The surface this binder covers is largely helical, with exposed hydrophobic side chains set among acidic and basic ones. It belongs to a tail assembly chaperone from an Alphaproteobacteria bacterium, possibly a single domain of that protein. All structures and outcomes here are model predictions, untested by experiment.

Target sequence: MRASQFFSRQKHEEGIKVFLPLPNGTDTTEFVILQGRDSAAFRKAQAAYRDRKFAAAVGEKKESFDSELEGIKLTASAIKSWSLEEPFTQEAAVELLSNAPYLLDKLDEAMVDNSRFFPVEE

Starting binder, a 70-residue minibinder: DKESLEKLERRIEKVYREYKRELKELRKEAKNEKNSRRRRRRLFFEVLLAEDFLEQMKKYLEEIKKLKAQ

Here is the predicted structure of the unmutated complex.
């Protein structure tokens, strides 16, 4: 097999389309473009998340680490764009996920599902 | 100084042991077939974050030991 068959970064950078159902489960045509864990944006955000968690755990100042908010920010960092009417910004994505935990769960599940990033062709 | 480094090392070691114990339980839950597939995948995501954090703490402890040897 060729080494290039094992490459993951490009597909993770391109991302996948993840459709957003309404809270009642109704399908929509709205989506986000979600990057994978090997993308530069996510790896950078993960390193920052790790550093802030460390500083909070062992730092001399007892600053809180809001694990829920920090996790939301981390998942939002993997969103590249969306179809929603609001202009895409990281702040808008954090607001969405903060107010829609079921979407946060859906995106976390999608991010670890490599079959989404590397679909088998028929 | 060495006294300050030893206090920092002990604090990091305590946090490391606590998180390692929690990671062990989190891994069990991520593989627990009584949990839904969606929940297991979400828990797996949390396992990956915890493993990355613990690996970095190991690196910090190694660096502290080098500084103490100077």
């Amino acid at each position: 097999m060729r080494a290039s068959q094992f490459f993951s970064r490009q597909k993770h950078e391109e991302g996948i389309k993840v459709f957003l159902p309404l809270p009642n489960g109704t399908d929509t045509t709205e989506f986000v473009i979600l990057q994978g864990r090997d993308s530069a944006a996510f790896r950078k955000a993960q390193a920052a998340y790790r550093d802030r968690k460390f500083a909070a755990a062992v730092g001399e100042k007892k600053e809180s680490f809001d694990s829920e908010l920090e996790g939301i920010k981390l998942t939002a960092s993997a969103i590249k764009s969306w179809s929603l009417e609001e202009p895409f910004t990281q702040e808008a994505a954090v607001e969405l996920l903060s107010n829609a935990p079921y979407l946060l769960d859906k995106l976390d599940e999608a991010m670890v599902d490599n079959s989404r990033f590397f679909p088998v062709e028929e | 100084d060495k006294e300050s480094l030893e206090k920092l090392e002990r604090r990091i070691e305590k946090v490391y042991r606590e998180y390692k114990r929690e990671l062990k339980e989190l891994r069990k839950e991520a593989k627990n077939e009584k949990n839904s597939r969606r929940r297991r995948r979400r828990l797996f995501f949390e396992v990956l974050l915890a493993e990355d954090f613990l690996e970095q703490m190991k690196k910090y402890l190694e660096e502290i030991k080098k500084l103490k040897a100077q």

The binder's first helix meets the target around K53, F54 and V58. Its second runs from the target's acidic D105 and E109, past F42 and V112, to R50 and F54. Each mutant is compared with the parent sequence, the best design up to that point.

## Mutant 1: position 11

Predicted affinity after R11->F stands far below that of the parent sequence. The binder's R11, on the first helix, lies against the target's V58. A ring might seem a good partner for valine, but the mutant has no reliable pose, which suggests that this site prefers a flexible chain with a polar tip.

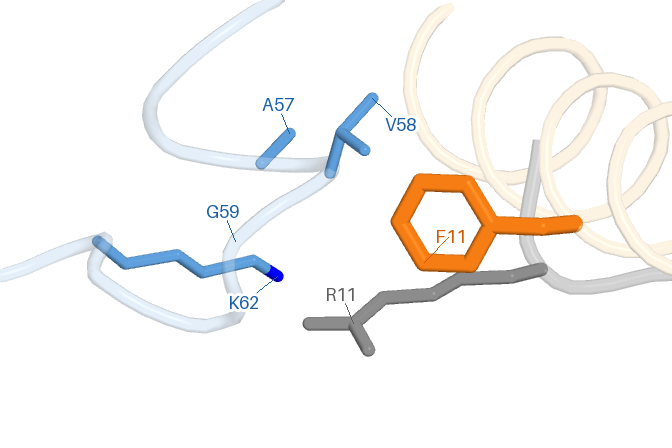
R11->F beside the target's A57, V58, G59 and K62, with the old side chain gray, the new one orange and target residues blue. Dashes in these pictures mark polar contacts in a single prediction; the text follows the consensus of the predictions, so the two can differ.

## Mutant 2: positions 56 and 60

With Q56->D + Y60->I, computed affinity worsens sharply. On the second helix, Q56 hydrogen-bonds to the target's R50, and Y60 rests on the target's F54. Both replacements are shorter and may fall short of these partners, but no dependable pose emerges to check this.

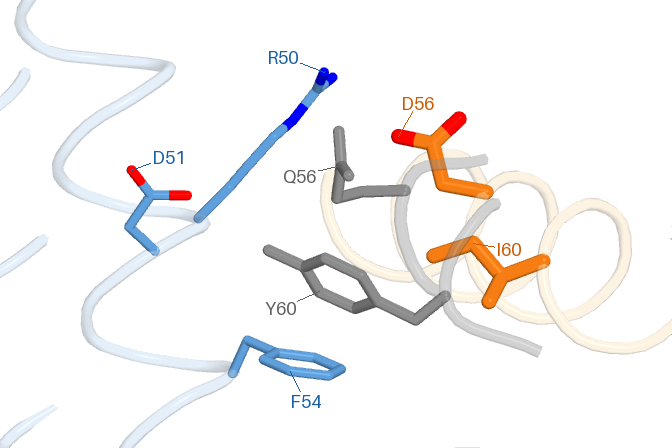
Q56->D + Y60->I near the target's R50, D51 and F54.

## Mutant 3: positions 38, 52 and 53

R38->H + D52->Y + F53->M is predicted to diminish affinity greatly. The edits remove the binder's salt bridges from R38 to the target's E109 and from D52 to its R50, along with a ring lying on the target's K53 and F54. The pose becomes uncertain, and any of these losses could be responsible.

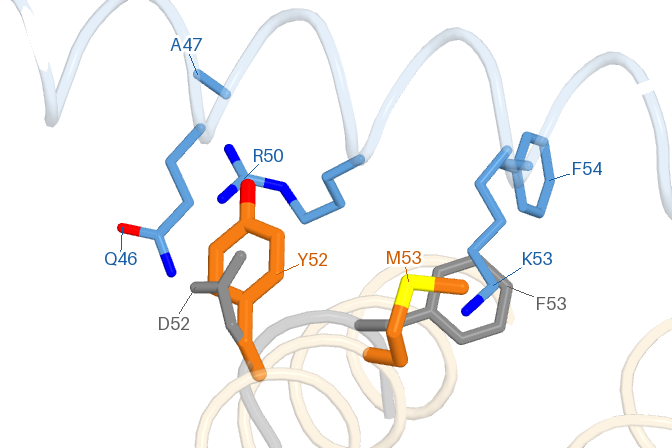
F53->M + D52->Y, laid onto the earlier design's pose, near the target's Q46, R50, K53 and F54.

## Mutant 4: positions 12, 44 and 56

For I12->V + F44->Y + Q56->H, modelled affinity is improved. V12 still touches the target's F54 and V58, and Y44 still covers its V112. H56 gives up the hydrogen bond to the target's R50 but lies against both R50 and F54. That added ring contact may help, though its share cannot be isolated. All three edits are carried forward.

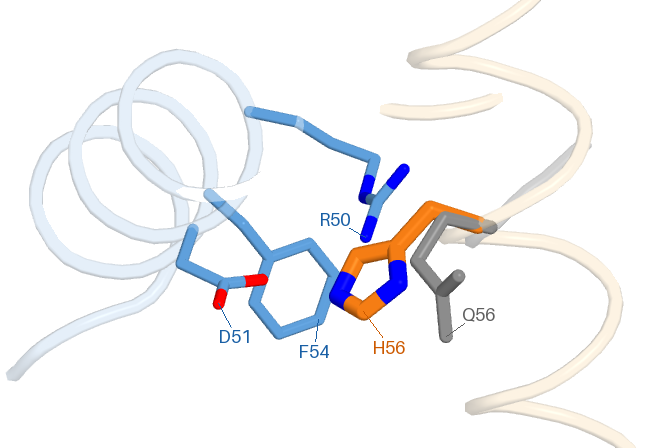
Q56->H beside the target's R50, D51 and F54.

## Mutant 5: positions 42, 48, 49 and 53

The R42->K + L48->E + L49->T + F53->M mutant's predicted grip is far looser than before. In the parent sequence, R42 pairs with the target's D105, L48 touches its R37, and L49 nestles against its Q46 and L74. Making both leucines polar while removing the F53 ring plausibly strips the helix of its hydrophobic face, although no trustworthy pose is found.

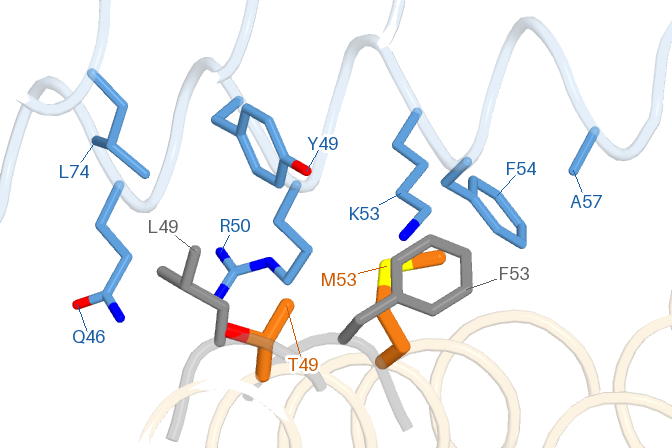
F53->M + L49->T among the target's Q46, Y49, R50, K53, F54 and L74.

## Mutant 6: positions 44 and 49

Expected affinity after Y44->I + L49->M falls well below that of the parent sequence. I44 loses steady contact with the target, whose V112 now meets the binder's R41. M49 keeps the target's Q46 but exchanges L74 for F42. Both edits preserve hydrophobic character, so shape and reach probably matter here.

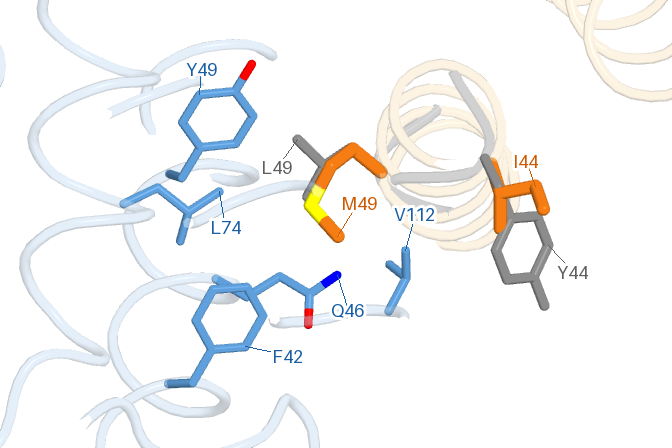
L49->M + Y44->I near the target's F42, Q46, L74 and V112.

## Mutant 7: positions 42, 56, 57 and 60

Under R42->K + H56->D + M57->F + Y60->M, predicted affinity worsens greatly. The first edit alters the partner of the target's D105, and the rest remodel the cluster around its F54. With no credible pose, the contacts cannot identify the cause.

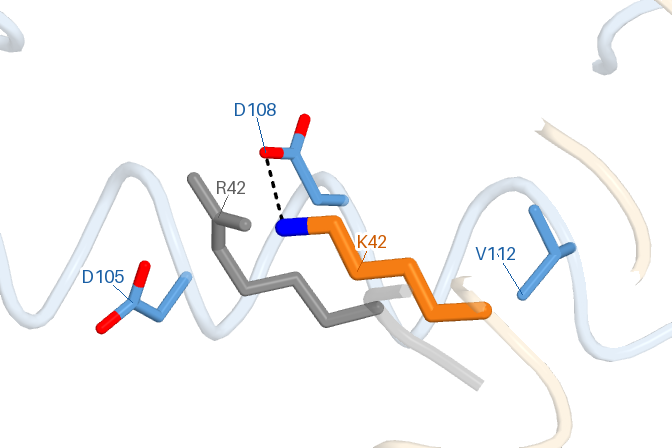
R42->K beside the target's D105, D108 and V112.

## Mutant 8: positions 15 and 41

V15->L + R41->G seems, in the model, to enhance affinity. L15 touches the target's A57 and V58, as valine does. G41 surrenders salt bridges to the target's E109 and D113 and only grazes the surface. The contacts do not explain the gain, but those bridges appear dispensable. Both edits enter the parent sequence.

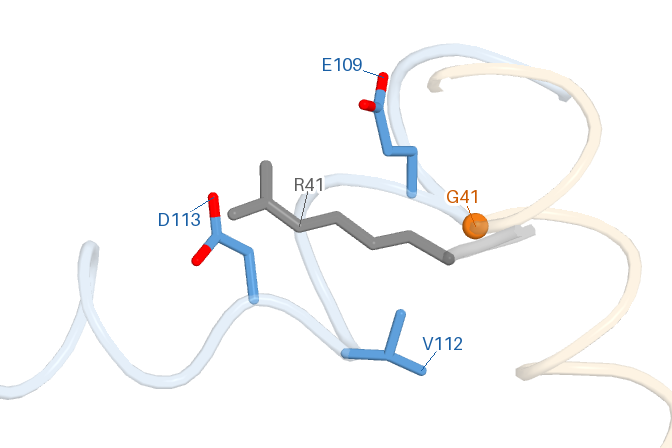
R41->G near the target's E109, V112 and D113.

## Mutant 9: position 45

For F45->L, computed affinity is essentially unaltered. Leucine keeps the target's D108 and V112 but no longer reaches its F42 or M111, and the binder's R42 loses its salt bridge to the target's D105. A smaller hydrophobe apparently suffices. The parent sequence retains F45.

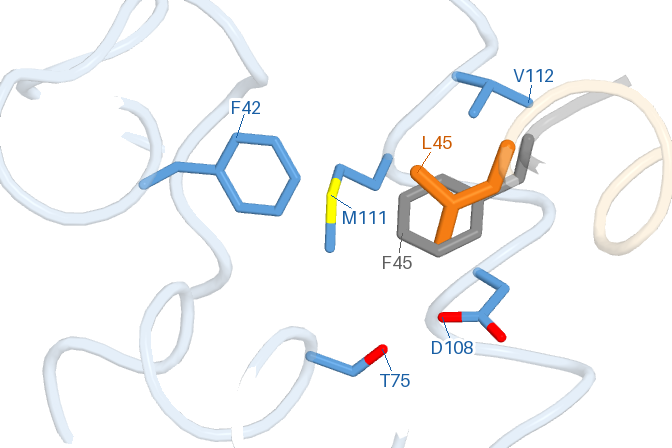
F45->L among the target's F42, D108, M111 and V112.

## Mutant 10: positions 11, 37, 48 and 60

The R11->E + R37->Y + L48->F + Y60->I mutant's modelled grip is looser than before. E11 loses arginine's hydrogen bond to the backbone of the target's V58. Y37 settles on the target's E109, F48 spreads onto its F42 and Q46, and I60 keeps its F54. Despite new hydrogen bonds elsewhere, the binder's Y44, L49 and H56 each lose a contact, so added bulk may disturb the fit.

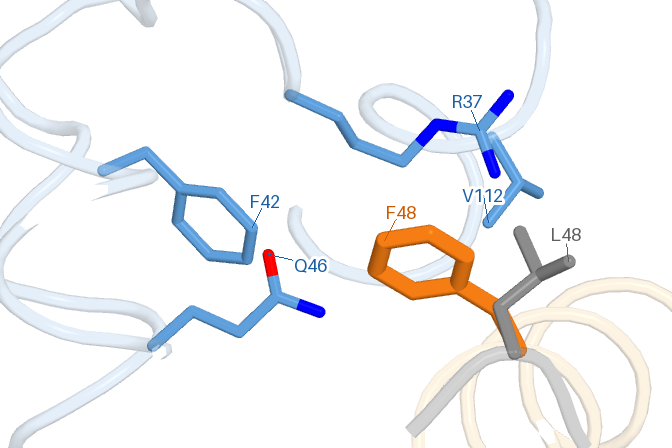
L48->F beside the target's R37, F42, Q46 and V112.

## Mutant 11: position 57

Predicted affinity after M57->G stands about level with that of the parent sequence. Methionine rests on the target's F54, which glycine scarcely brushes. Other binder residues surround that ring, perhaps making a long side chain here redundant. The edit is not kept.

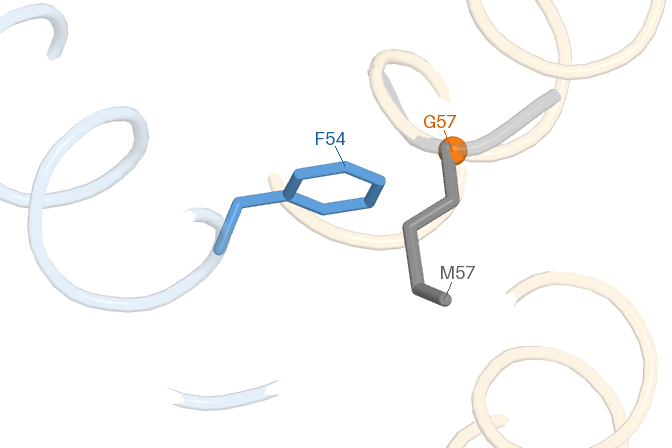
M57->G beside the target's F54.

## Mutant 12: position 38

With R38->T, expected affinity improves. In the current parent sequence, R38 touches the target's E109 without a salt bridge and lies near the like charge of its K106. Small, neutral threonine sits against the target's D105 instead. Relief of repulsion is a likely reason, and T38 is carried forward.

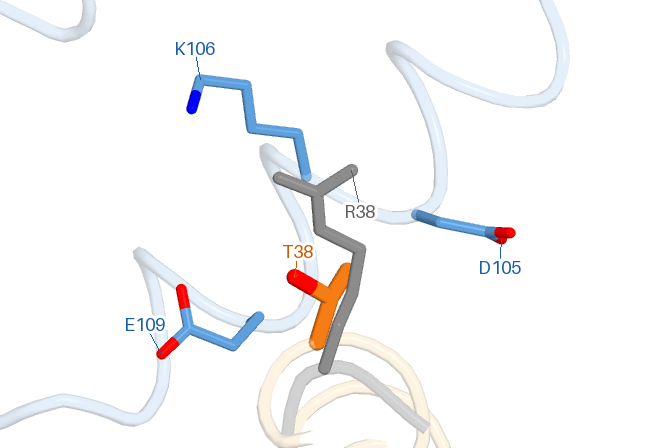
R38->T near the target's D105, K106 and E109.

## Mutant 13: position 42

R42->L is predicted to diminish affinity severely. Leucine still touches the target's D105 but loses the salt bridge to it and the contact with D108, while the binder's T38 shifts from D105 to E109. Covering carboxylates with a group that cannot hydrogen-bond is probably costly.

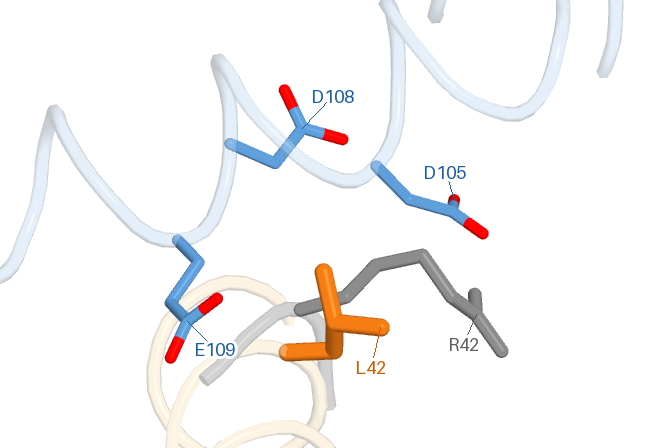
R42->L beside the target's D105, D108 and E109.

## Mutant 14: position 56

For H56->L, modelled affinity is practically unaltered. Leucine lies on the target's R50 and F54 just as histidine does, and the binder's Y60 gains the target's V58. Packing seems to matter more than polarity at this position. H56 stays.

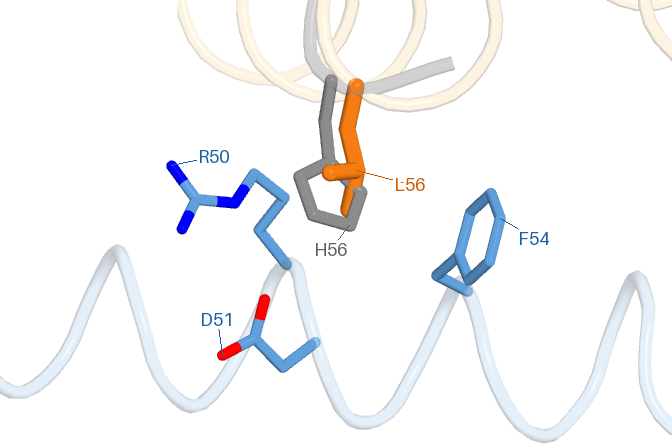
H56->L beside the target's R50, D51 and F54.

## Mutant 15: positions 45 and 53

The F45->H + F53->W mutant's predicted grip is looser than before. H45 hydrogen-bonds to the target's R37 but abandons its F42, M111 and V112. W53 extends onto the target's R50 and A57, while the binder's L49 loses the target's Y49. A polar ring in a hydrophobic hollow is a plausible cause, though tryptophan's bulk may contribute.

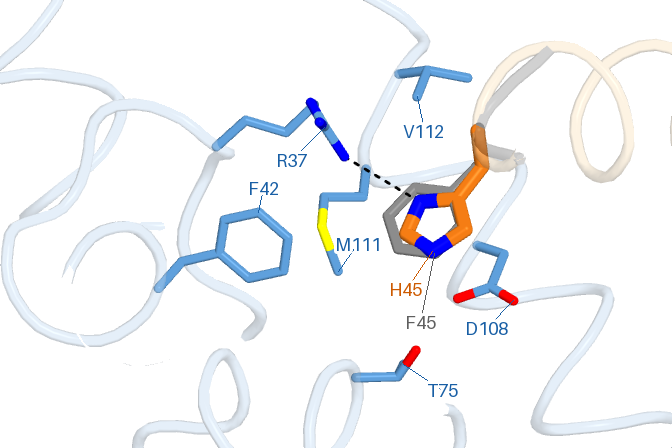
F45->H among the target's R37, F42, D108, M111 and V112.

## Mutant 16: position 42

Computed affinity after R42->H stands above that of the parent sequence. Histidine stays against the target's D105 and hydrogen-bonds to its D108, while the binder's R39 takes over the D105 salt bridge. Set beside the leucine result, this suggests that position 42 needs a suitable polar partner for the acids, not necessarily a charged one. H42 is kept.

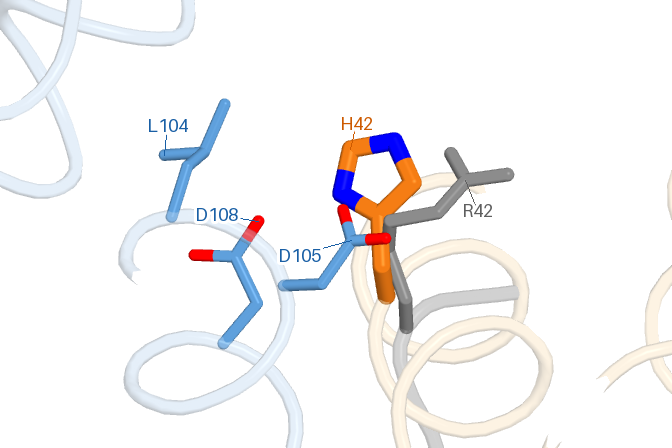
R42->H beside the target's L104, D105 and D108.

## Mutant 17: positions 37, 49 and 53

With R37->L + L49->F + F53->L, predicted affinity worsens steeply. The binder's position 37 loses its salt bridge to the target's E109. F49 trades the target's Y49 for F42, and L53 adds the target's R50 to K53 and F54. Like M49 earlier, F49 leans toward F42, hinting at a poorer fit, but neither edit is tested alone.

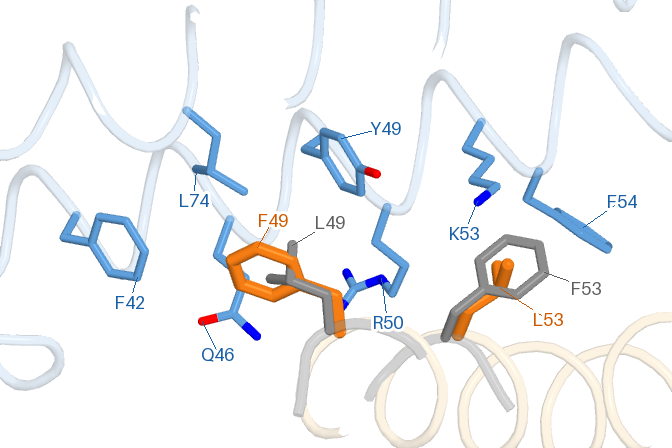
L49->F + F53->L among the target's F42, Q46, Y49, R50, K53, F54 and L74.

## Mutant 18: positions 1, 15, 19 and 57

D1->S + L15->A + Y19->E + M57->A is expected to enhance affinity. Position 1 remains clear of the target, A15 only skims its A57 and V58, and A57 of the binder still touches the target's F54. E19 turns a glancing contact with the target's K53 into a salt bridge, and the binder's F45 gains the target's L74. The new charge pair is an attractive but unproven explanation. All four edits are kept.

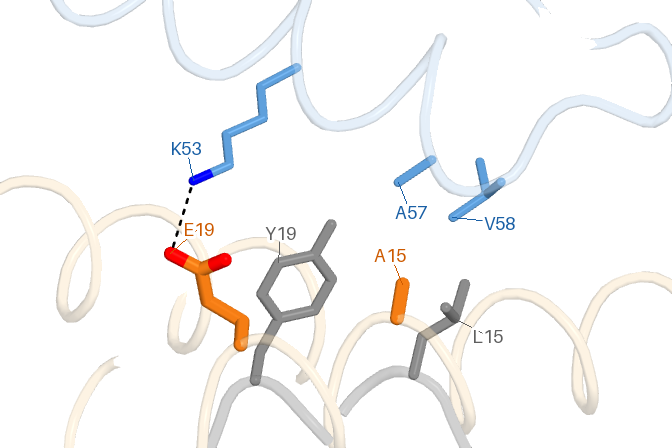
L15->A + Y19->E near the target's K53, A57 and V58.

## Mutant 19: position 37

For R37->P, predicted affinity is about unaltered. The binder's R37 pairs with the target's E109 but also lies near its positive R116. Proline removes both interactions, which may offset each other, and the binder's T38 slips off the target's D105 and K106. The edit is not adopted.

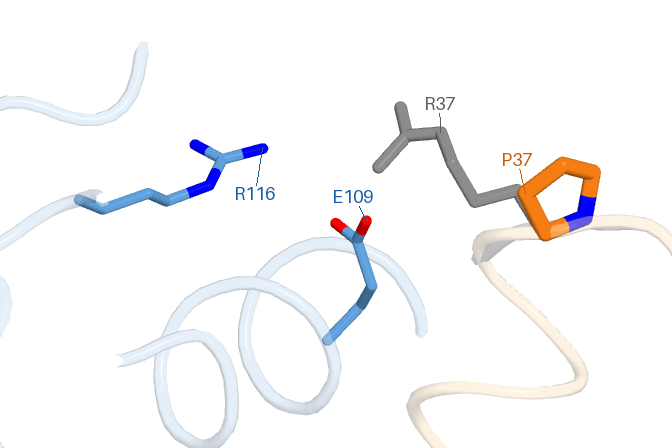
R37->P near the target's E109 and R116.

## What the target favors

The best design overall is mutant 18, with a confidently modelled interface and predicted affinity far above that of the starting binder.

Final sequence: SKESLEKLERRVEKAYREEKRELKELRKEAKNEKNSRTRRGHLYFEVLLAEDFLEHAKKYLEEIKKLKAQ

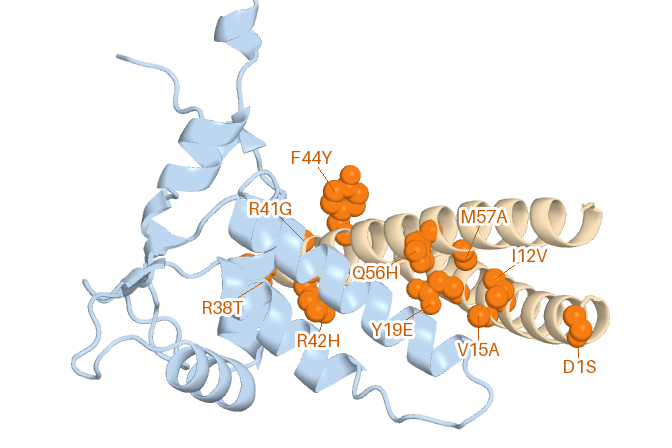
The final complex, with the target pale blue, the binder pale orange and side chains that differ from the start as orange spheres.

The predictions favor a hydrophobic middle on the binder's second helix: phenylalanine or leucine at 45 against the target's V112, an aromatic at 44, and leucines at 48 and 49. Around the target's F54, they favor F53, Y60 and histidine or leucine at 56, while 57 can be small. Support for 44, 48, 49, 53 and 60 comes only from combined edits.

Around this core, the preferred binder residues are R11 at the backbone of the target's V58, T38 near its K106 and H42 at its D105 and D108. The binder's E19, R39 and D52 form salt bridges with the target's K53, D105 and R50, though none is tested alone.

The models argue against phenylalanine at 11, leucine at 42 and arginine at 38, and more tentatively against polar residues at 45, 48 and 49 or aspartate at 56. Salt bridges from positions 37 and 41 appear optional.